Designing a minibinder against a Moorena cupin

Covering a greasy patch on a protein means dealing with its polar neighbours, which give up water and need new partners. That is the problem at this site on a cupin domain-containing protein from an unclassified Moorena, where prolines and aromatic rings lie among charged side chains. All structures and binding outcomes here are computed predictions, and none has been measured.

Target sequence: MEAEYIIQALQLVPHPEGGFYREMYRSDQVVKTPFGVRSVATSIYYLLRSGEYSSWHRIRSDELWFYHAGVPLCLNYLDETGSQRGILLGASLTDGAHPYYCLPGGTWFGAIPSQDDSFSLVSCVVAPGFDFADFELAESGVFPQISRELL

Starting binder, 67 residues: DAARERMKRRLEAQYEALSPEVAELLAEIRARARRNGSDDEDEFATPEEKNFINMYEFIERQLRKLQ

Modelled complex:
């Protein structure tokens, strides 16, 4: 299955963080949060092609990442000391991959496919639901490079 | 640096590609409001349409920061 076929079939559009996405679910129920009223939950499909990466970003809510297809995805995040950590998002428990992973609210993170010449397809669930008012991209080279080498 | 410049180019391309679509969407939302005798355009945008516009506005703000 090719990345371009998936982009067309799921009608994915470019995301400001990099890669392609489409919001597939937004709860019509809402919840009050310290940062405003939000949907109870939202979810997207998210795809990274060869040569693409999810730039360092954060939101206020928790974000859950679920592997679906392609090569495993290297998630990079900054821990509470500011150190860059990595995990492998993928199907193979034997290879130490996580089929799902939670990025707690406020965590700076990004992602890159584990291999060149391929793609990674995931779902991302945000609860309380996503709003661009909460979304921050890292603006400068202050952050380290998103890396496959932290596994 | 190279990472900042790559992000700037990506966002510029997205902003340029989205501008005609957002202009058409805003015109349609305004037309809906006028058909109902209202100046409150937000009342006549769906949540999906609002999210799309919010993404465009986020990109615009981000590009200003990257100057």
């Amino acid at each position: 299955m090719e990345a371009e076929y998936i982009i067309q079939a799921l009608q994915l559009v470019p995301h400001p963080e990099g890669g392609f996405y489409r919001e597939m679910y937004r709860s019509d129920q809402v919840v009050k949060t310290p940062f405003g009223v939000r949907s109870v939950a939202t979810s997207i499909y998210y795809l990274l092609r060869s040569g693409e990466y999810s730039s360092w970003h954060r939101i206020r809510s928790d974000e859950l990442w679920f592997y679906h297809a392609g090569v495993p995805l290297c998630l990079n995040y900054l821990d509470e000391t500011g150190s860059q950590r990595g995990i492998l998002l993928g199907a193979s428990l034997t290879d130490g991959a996580h089929p799902y992973y939670c990025l707690p609210g406020g965590t700076w993170f990004g992602a890159i496919p584990s291999q060149d010449d391929s793609f990674s397809l995931v779902s991302c669930v945000v609860a309380p639901g996503f709003d661009f008012a909460d979304f921050e991209l890292a603006e400068s080279g202050v952050f380290p490079q998103i890396s496959r080498e932290l596994l | 640096d190279a990472a900042r410049e790559r992000m700037k180019r990506r966002l510029e391309a997205q902003y340029e590609a989205l501008s005609p679509e957002v202009a058409e969407l805003l015109a349609e939302i305004r037309a809906r409001a006028r058909r109902n005798g209202s100046d409150d355009e937000d009342e006549f945008a769906t949540p999906e349409e609002k999210n799309f516009i919010n993404m465009y506005e986020f990109i615009e703000r981000q590009l200003r920061k990257l100057q």

The binder meets the target with two helices. From helix 1, M7, R10, L11 and Q14 reach target L137 and the stretch from P14 to G18. From helix 2, M55, F58 and I59 gather around target P16, with M55 and F58 also touching target F132. Every mutation is in the binder, and each variant is built on and compared with the running best, initially the starting design.

Variant 1. What do Q14R in helix 1 and L66F in helix 2 do together? Prediction: binding is much weaker. Arginine keeps the glutamine's contact with target P14 and its hydrogen bond to the H15 backbone, adding one to the G19 backbone. F66 loses the leucine's faint touch on target E139. Elsewhere, binder R6 leaves target Y53, and binder R10 loses its bond to the target P16 backbone. Neither mutation can be blamed alone, and both are dropped.

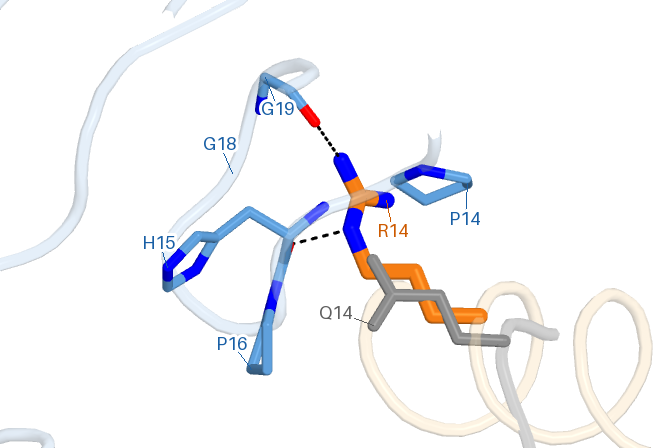
Q14R near target P14, H15 and G19, with the old side chain gray, the new one orange and target residues blue. Throughout, dashed lines are the polar contacts of just the one model drawn; the description keeps to bonds found in a majority of the models.

Variant 2. How does R10Y in helix 1 fare? Prediction: binding is about the same. Arginine hydrogen-bonds to target S55 and the P16 backbone and lies against G18. Tyrosine bonds to the H15 backbone instead and rests on P16 and G18, while binder R6 leaves target Y53. One set of contacts seems to offset the other, and the running best keeps R10.

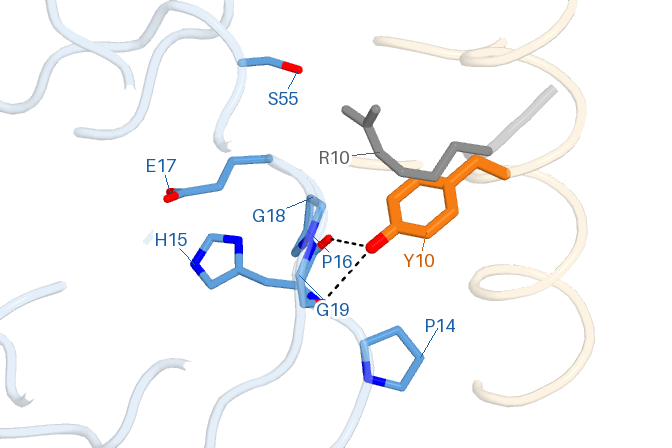
R10Y beside target H15, P16, G18 and S55.

Variant 3. What follows from E48K and N54H, both in helix 2? Prediction: binding becomes much stronger. N54 only grazes target F132, whereas histidine hydrogen-bonds to D131 and fits against D131, F132 and A133. E48 has no lasting contact, while lysine brushes target E23 and R26. Binder N51 also settles against target D131 and bonds to the F132 backbone. These gains apparently outweigh lost contacts with target Y53, S55 and Y21, though the credit cannot be divided. Both mutations enter the running best.

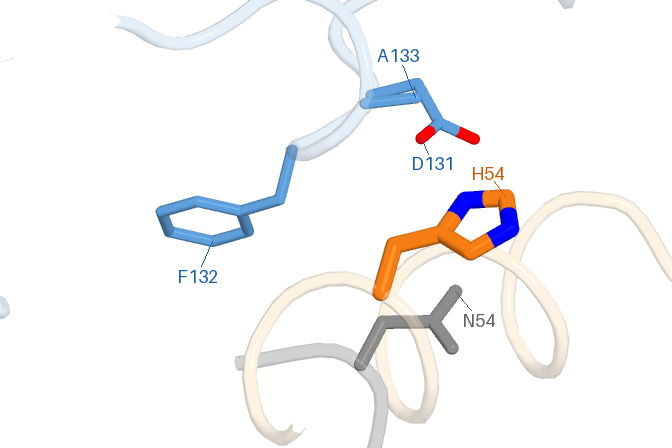
N54H beside target D131, F132 and A133.

Variant 4. What is the effect of K48N? Prediction: binding weakens sharply. Lysine lightly touches target E23 and R26, and asparagine just E23. Despite gains elsewhere, binder N51 and H54 stop resting on target D131, and N51 loses its bond to the F132 backbone. A long, positive side chain near acidic E23 may help hold this part of helix 2 in place. K48 stays.

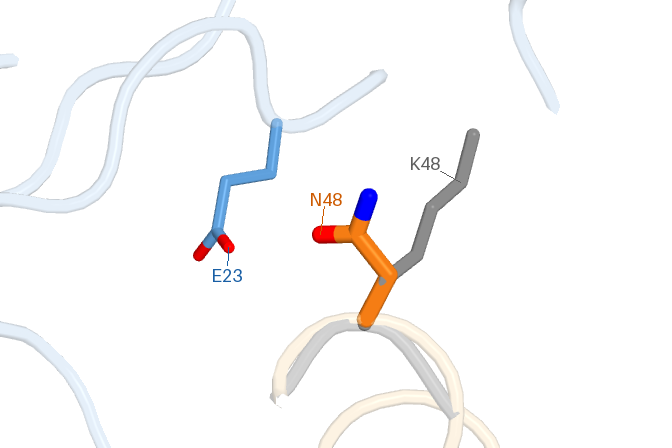
K48N near target E23, with the old binder laid onto the new pose.

Variant 5. What happens when R10Y is paired with P47L in helix 2? Prediction: binding is far weaker. The variant cannot be placed reliably on the target, so its contacts are unknown. P47 lies loosely against target R26, V30, S39 and D131. Since R10Y is neutral in the starting design, suspicion falls on losing the rigid proline, but P47L is not tested alone. Neither is kept.

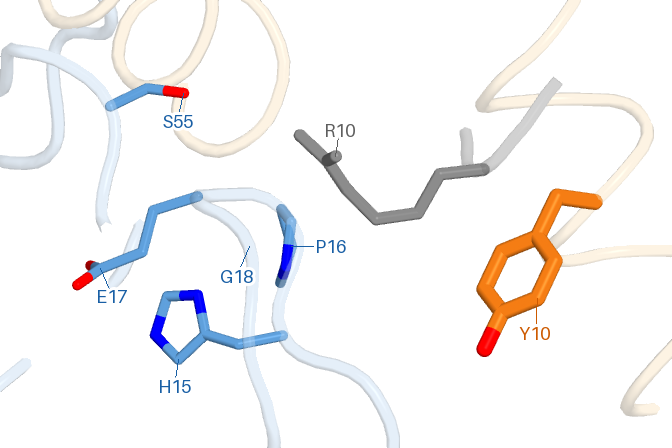
R10Y near target P16, G18 and S55, with the variant laid onto the earlier design's pose.

Variant 6. How do D1Q, in the N-terminal loop, and K48W affect binding? Prediction: it is much weaker. Position 1 swaps a glancing contact with target S140 for one with G141, and tryptophan only skims target E23. Binder N51 loses its hold on target D131 and F132, and H54 its hydrogen bond to D131. The resemblance to K48N points toward the missing lysine, although D1Q may contribute. Both are discarded.

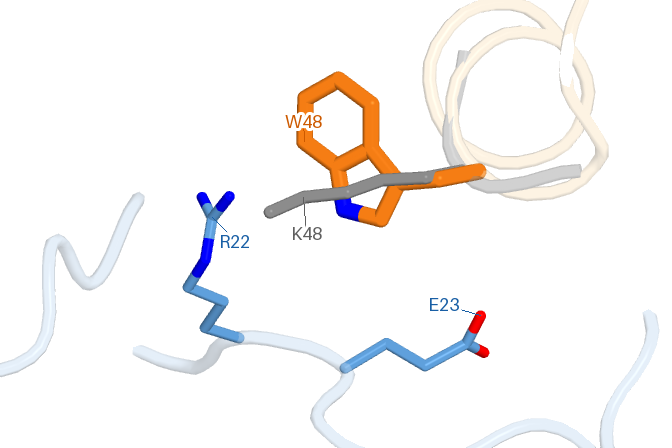
K48W near target R22 and E23, with the old binder laid onto the new pose.

Variant 7. What does M55D in helix 2 do? Prediction: binding falls steeply, and no dependable bound arrangement emerges. Methionine lies against target P16 and F132. Aspartate is probably too short to cover them, and it would put a strongly hydrated charge against their nonpolar rings. The running best retains M55.

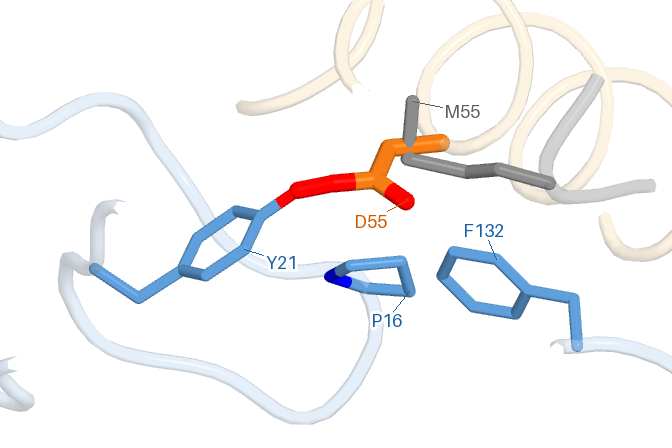
M55D beside target P16, Y21 and F132.

Variant 8. What comes of M7S and L11A in helix 1? Prediction: much weaker binding results. M7 rests on target L137 and L11 on target P16, but neither small replacement holds a contact, and the binder sits in a different pose. The lost nonpolar bulk is the likely cause, with each mutation's share unknown. Neither carries forward.

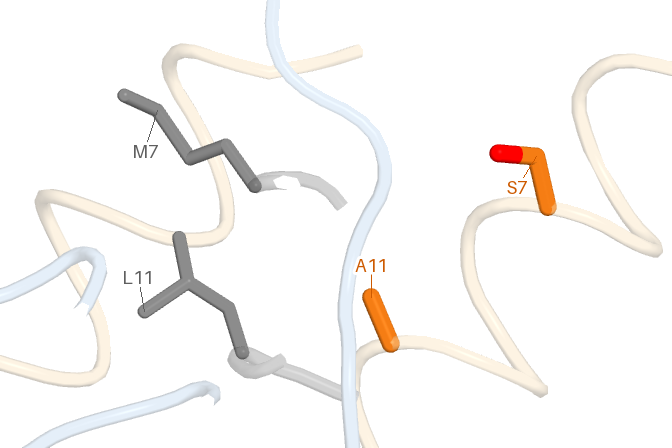
M7S and L11A, with the old binder laid onto the new pose and no target residue close enough to draw.

Variant 9. How does the binder respond to R10V with N51L? Prediction: binding is far weaker, with no trustworthy pose to inspect. In the running best, R10 hydrogen-bonds to the target P16 backbone and N51 to the target F132 backbone. Valine and leucine side chains cannot make such bonds, which plausibly explains the decline without showing which matters more. Both are dropped.

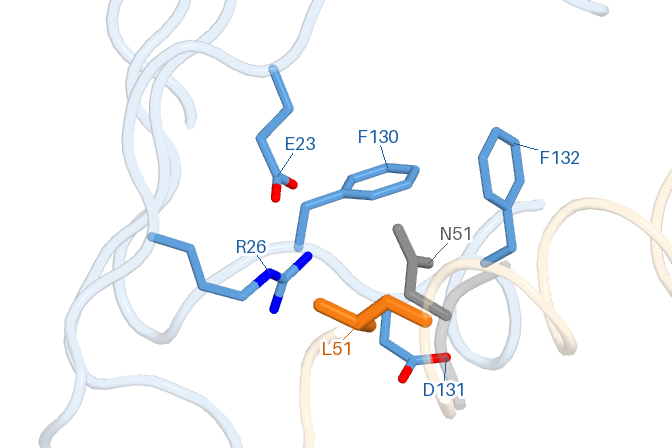
N51L near target R26, D131 and F132, with the variant laid onto the earlier design's pose.

Variant 10. What about M55I? Prediction: binding weakens greatly. Methionine touches both target P16 and F132, while isoleucine keeps only F132. Both side chains are hydrophobic, so shape is the likelier explanation: isoleucine branches near the backbone and has less reach. M55 remains.

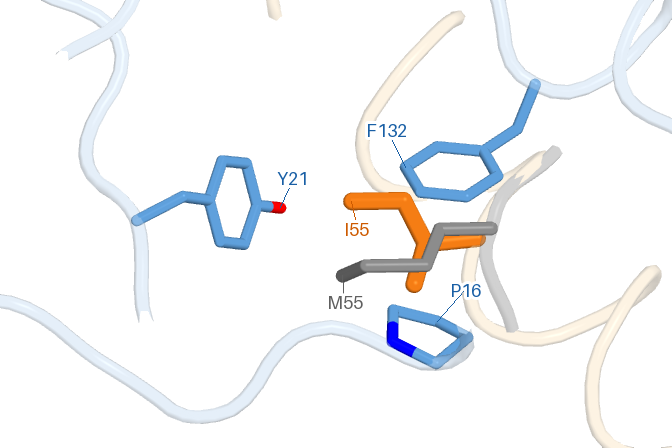
M55I beside target P16, Y21 and F132.

Variant 11. What do R10L and M55F do in combination? Prediction: binding is much weaker. Leucine gives up the arginine's contacts with target P16 and G18, and phenylalanine retains target F132 but not P16. The pose shifts, bringing binder K48 against target R26 and taking binder L11 and I59 off P16. Uncovering that proline seems costly, whichever mutation drives it. Neither is retained.

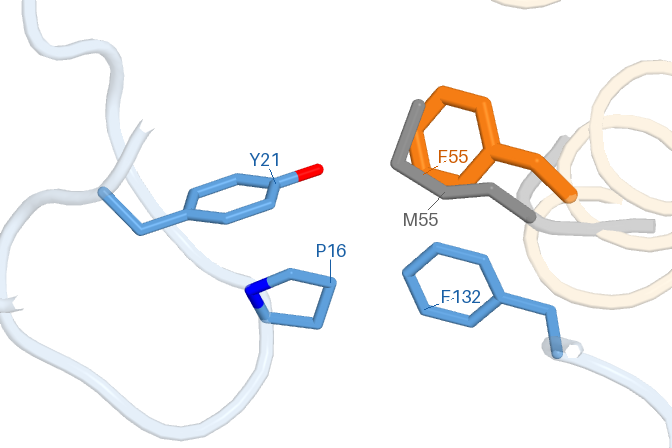
M55F beside target P16, Y21 and F132.

Variant 12. How does L11I in helix 1 compare? Prediction: binding is weaker. Leucine sits firmly against target P16, which isoleucine only just reaches. Moving the branch toward the backbone apparently loosens the fit, although the side chain's size is unchanged. L11 stays.

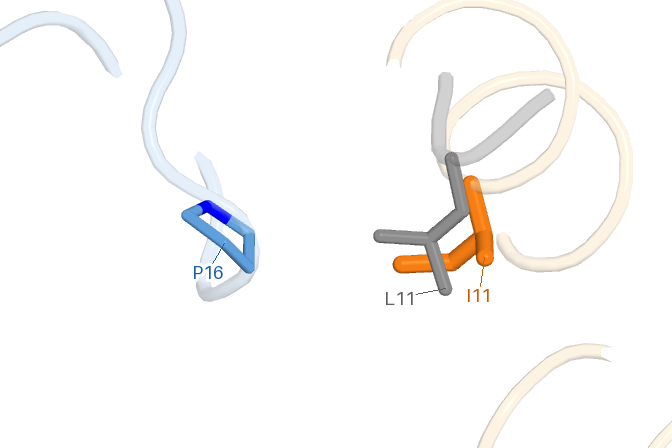
L11I beside target P16.

Variant 13. What results from Q14N in helix 1 with F58I in helix 2? Prediction: binding drops a long way. Asparagine preserves the glutamine's contacts with target P14 and H15. F58 spans target P16, F132, F135 and L137, but isoleucine reaches only F132. Binder N51 and H54 also lose target D131, while binder R10 and K48 gain contacts. Losing the broad ring is the likelier cause, though it is not isolated. Both are set aside.

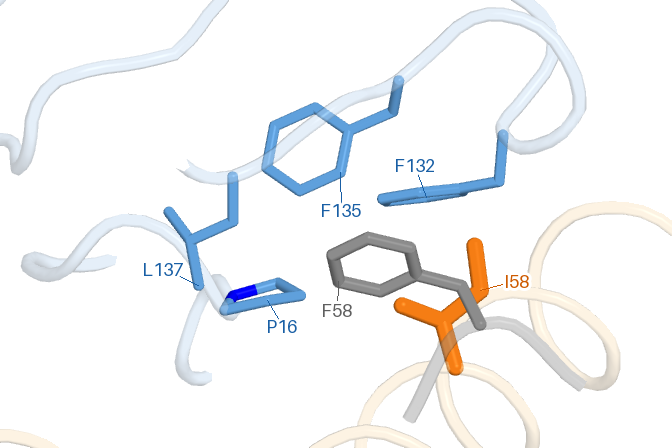
F58I among target P16, F132, F135 and L137.

Variant 14. What is the effect of M55K? Prediction: binding is stronger. Like methionine, lysine lies against target P16 and F132, and it adds a hydrogen bond to Y21. Binder R4 also comes to rest on target S140. Lysine's long, unbranched stem probably supplies the reach that aspartate and isoleucine lack, while its charged tip finds a polar partner. This becomes the running best.

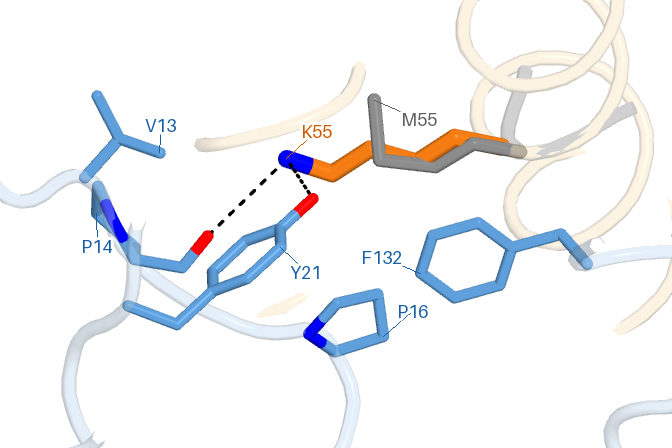
M55K beside target P16, Y21 and F132.

Variant 15. What does R4A in helix 1 do? Prediction: binding is essentially unchanged. Arginine leans on target S140, which alanine hardly reaches. That contact therefore seems to add little, and is unlikely to explain the gain from M55K. The running best keeps R4.

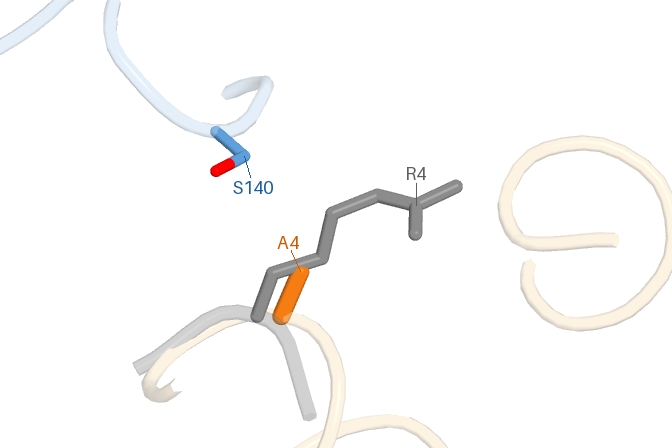
R4A near target S140.

Variant 16. How do N51R and K55Y in helix 2 fare together? Prediction: binding is far weaker. Position 51 trades its hydrogen bond to the target F132 backbone for contact with target R26, putting positive charges close together. Tyrosine keeps target F132 but loses the lysine's P16 contact and Y21 bond. The pose shifts, moving binder R10 from target P16 and G18 to P14. Repulsion and poorer fit may both contribute, and neither mutation is kept.

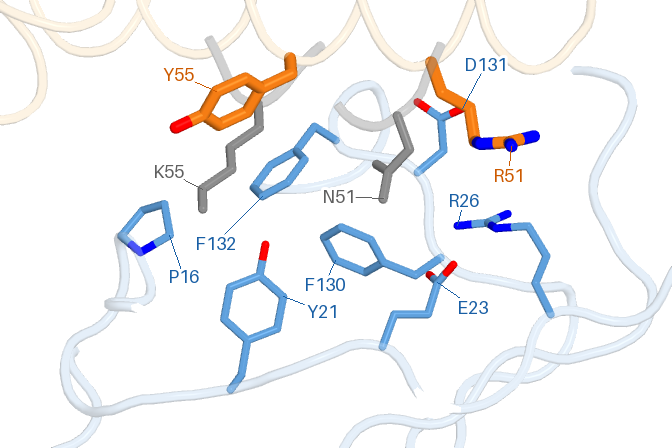
K55Y and N51R near target P16, Y21, R26 and F132.

Variant 17. What happens with R10L and F58Y? Prediction: weaker binding follows. Leucine loses the arginine's bond to the target P16 backbone and only brushes G18. Tyrosine keeps target F135 and L137, adding contact with E136 and a hydrogen bond to the L137 backbone, but it leaves P16 and F132. The new bond apparently cannot offset the combined losses. Both mutations are dropped.

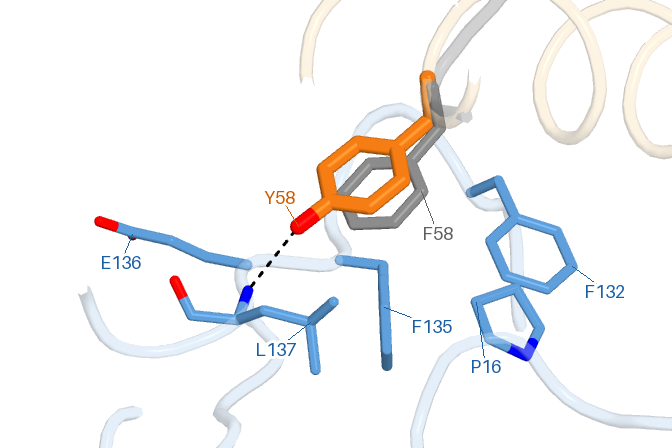
F58Y among target P16, F132, F135, E136 and L137.

Variant 18. What does K48F do? Prediction: binding weakens. Phenylalanine grazes target E23 and R26 much as lysine does, while binder H54 loses contact with target F132. The direct contacts explain little, but the result fits a role for positive charge here, as with asparagine and tryptophan. K48 stays.

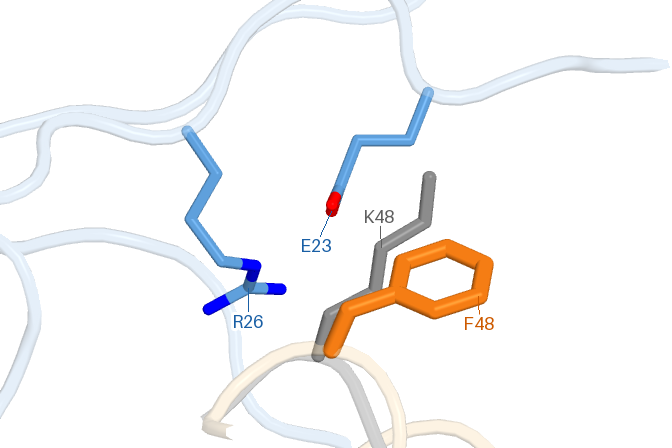
K48F near target E23 and R26.

The best design overall is variant 14, which carries E48K, N54H and M55K and is predicted to bind much more strongly than the start, with a confidently modelled interface.

Final binder: DAARERMKRRLEAQYEALSPEVAELLAEIRARARRNGSDDEDEFATPKEKNFIHKYEFIERQLRKLQ

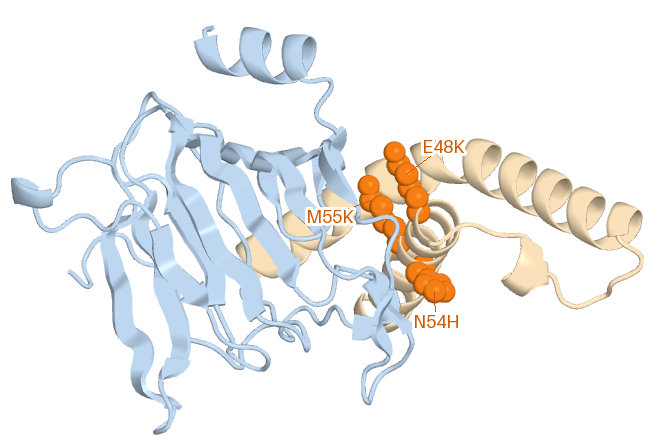
The final complex, with the target pale blue, the binder pale orange and side chains that differ from the start as orange spheres.

The predictions favor a binder that covers target P16 and F132 with well-fitting nonpolar surfaces. That means leucine at binder position 11, I59 alongside, and phenylalanine at 58, which also reaches target F135 and L137, the latter shared with binder M7. Position 55 does best with a long, flexible side chain, especially lysine, whose tip bonds to target Y21.

Around this core, the predictions favor hydrogen bonds: binder R10 and Q14 to the target P16 and H15 backbone, N51 to the F132 backbone, and H54 to D131. Lysine is preferred at binder position 48, near target E23, despite its slight direct contact. Binder position 4 tolerates alanine, and position 10 accepts tyrosine in the starting design.

The changes to avoid are short or branched side chains at binder position 55, isoleucine at 11 and loss of the lysine at 48. Evidence from paired mutations also argues, less firmly, against shrinking positions 7 or 58, replacing P47, putting rings at 55, using aliphatic residues at 10 or 51, and placing an arginine against target R26.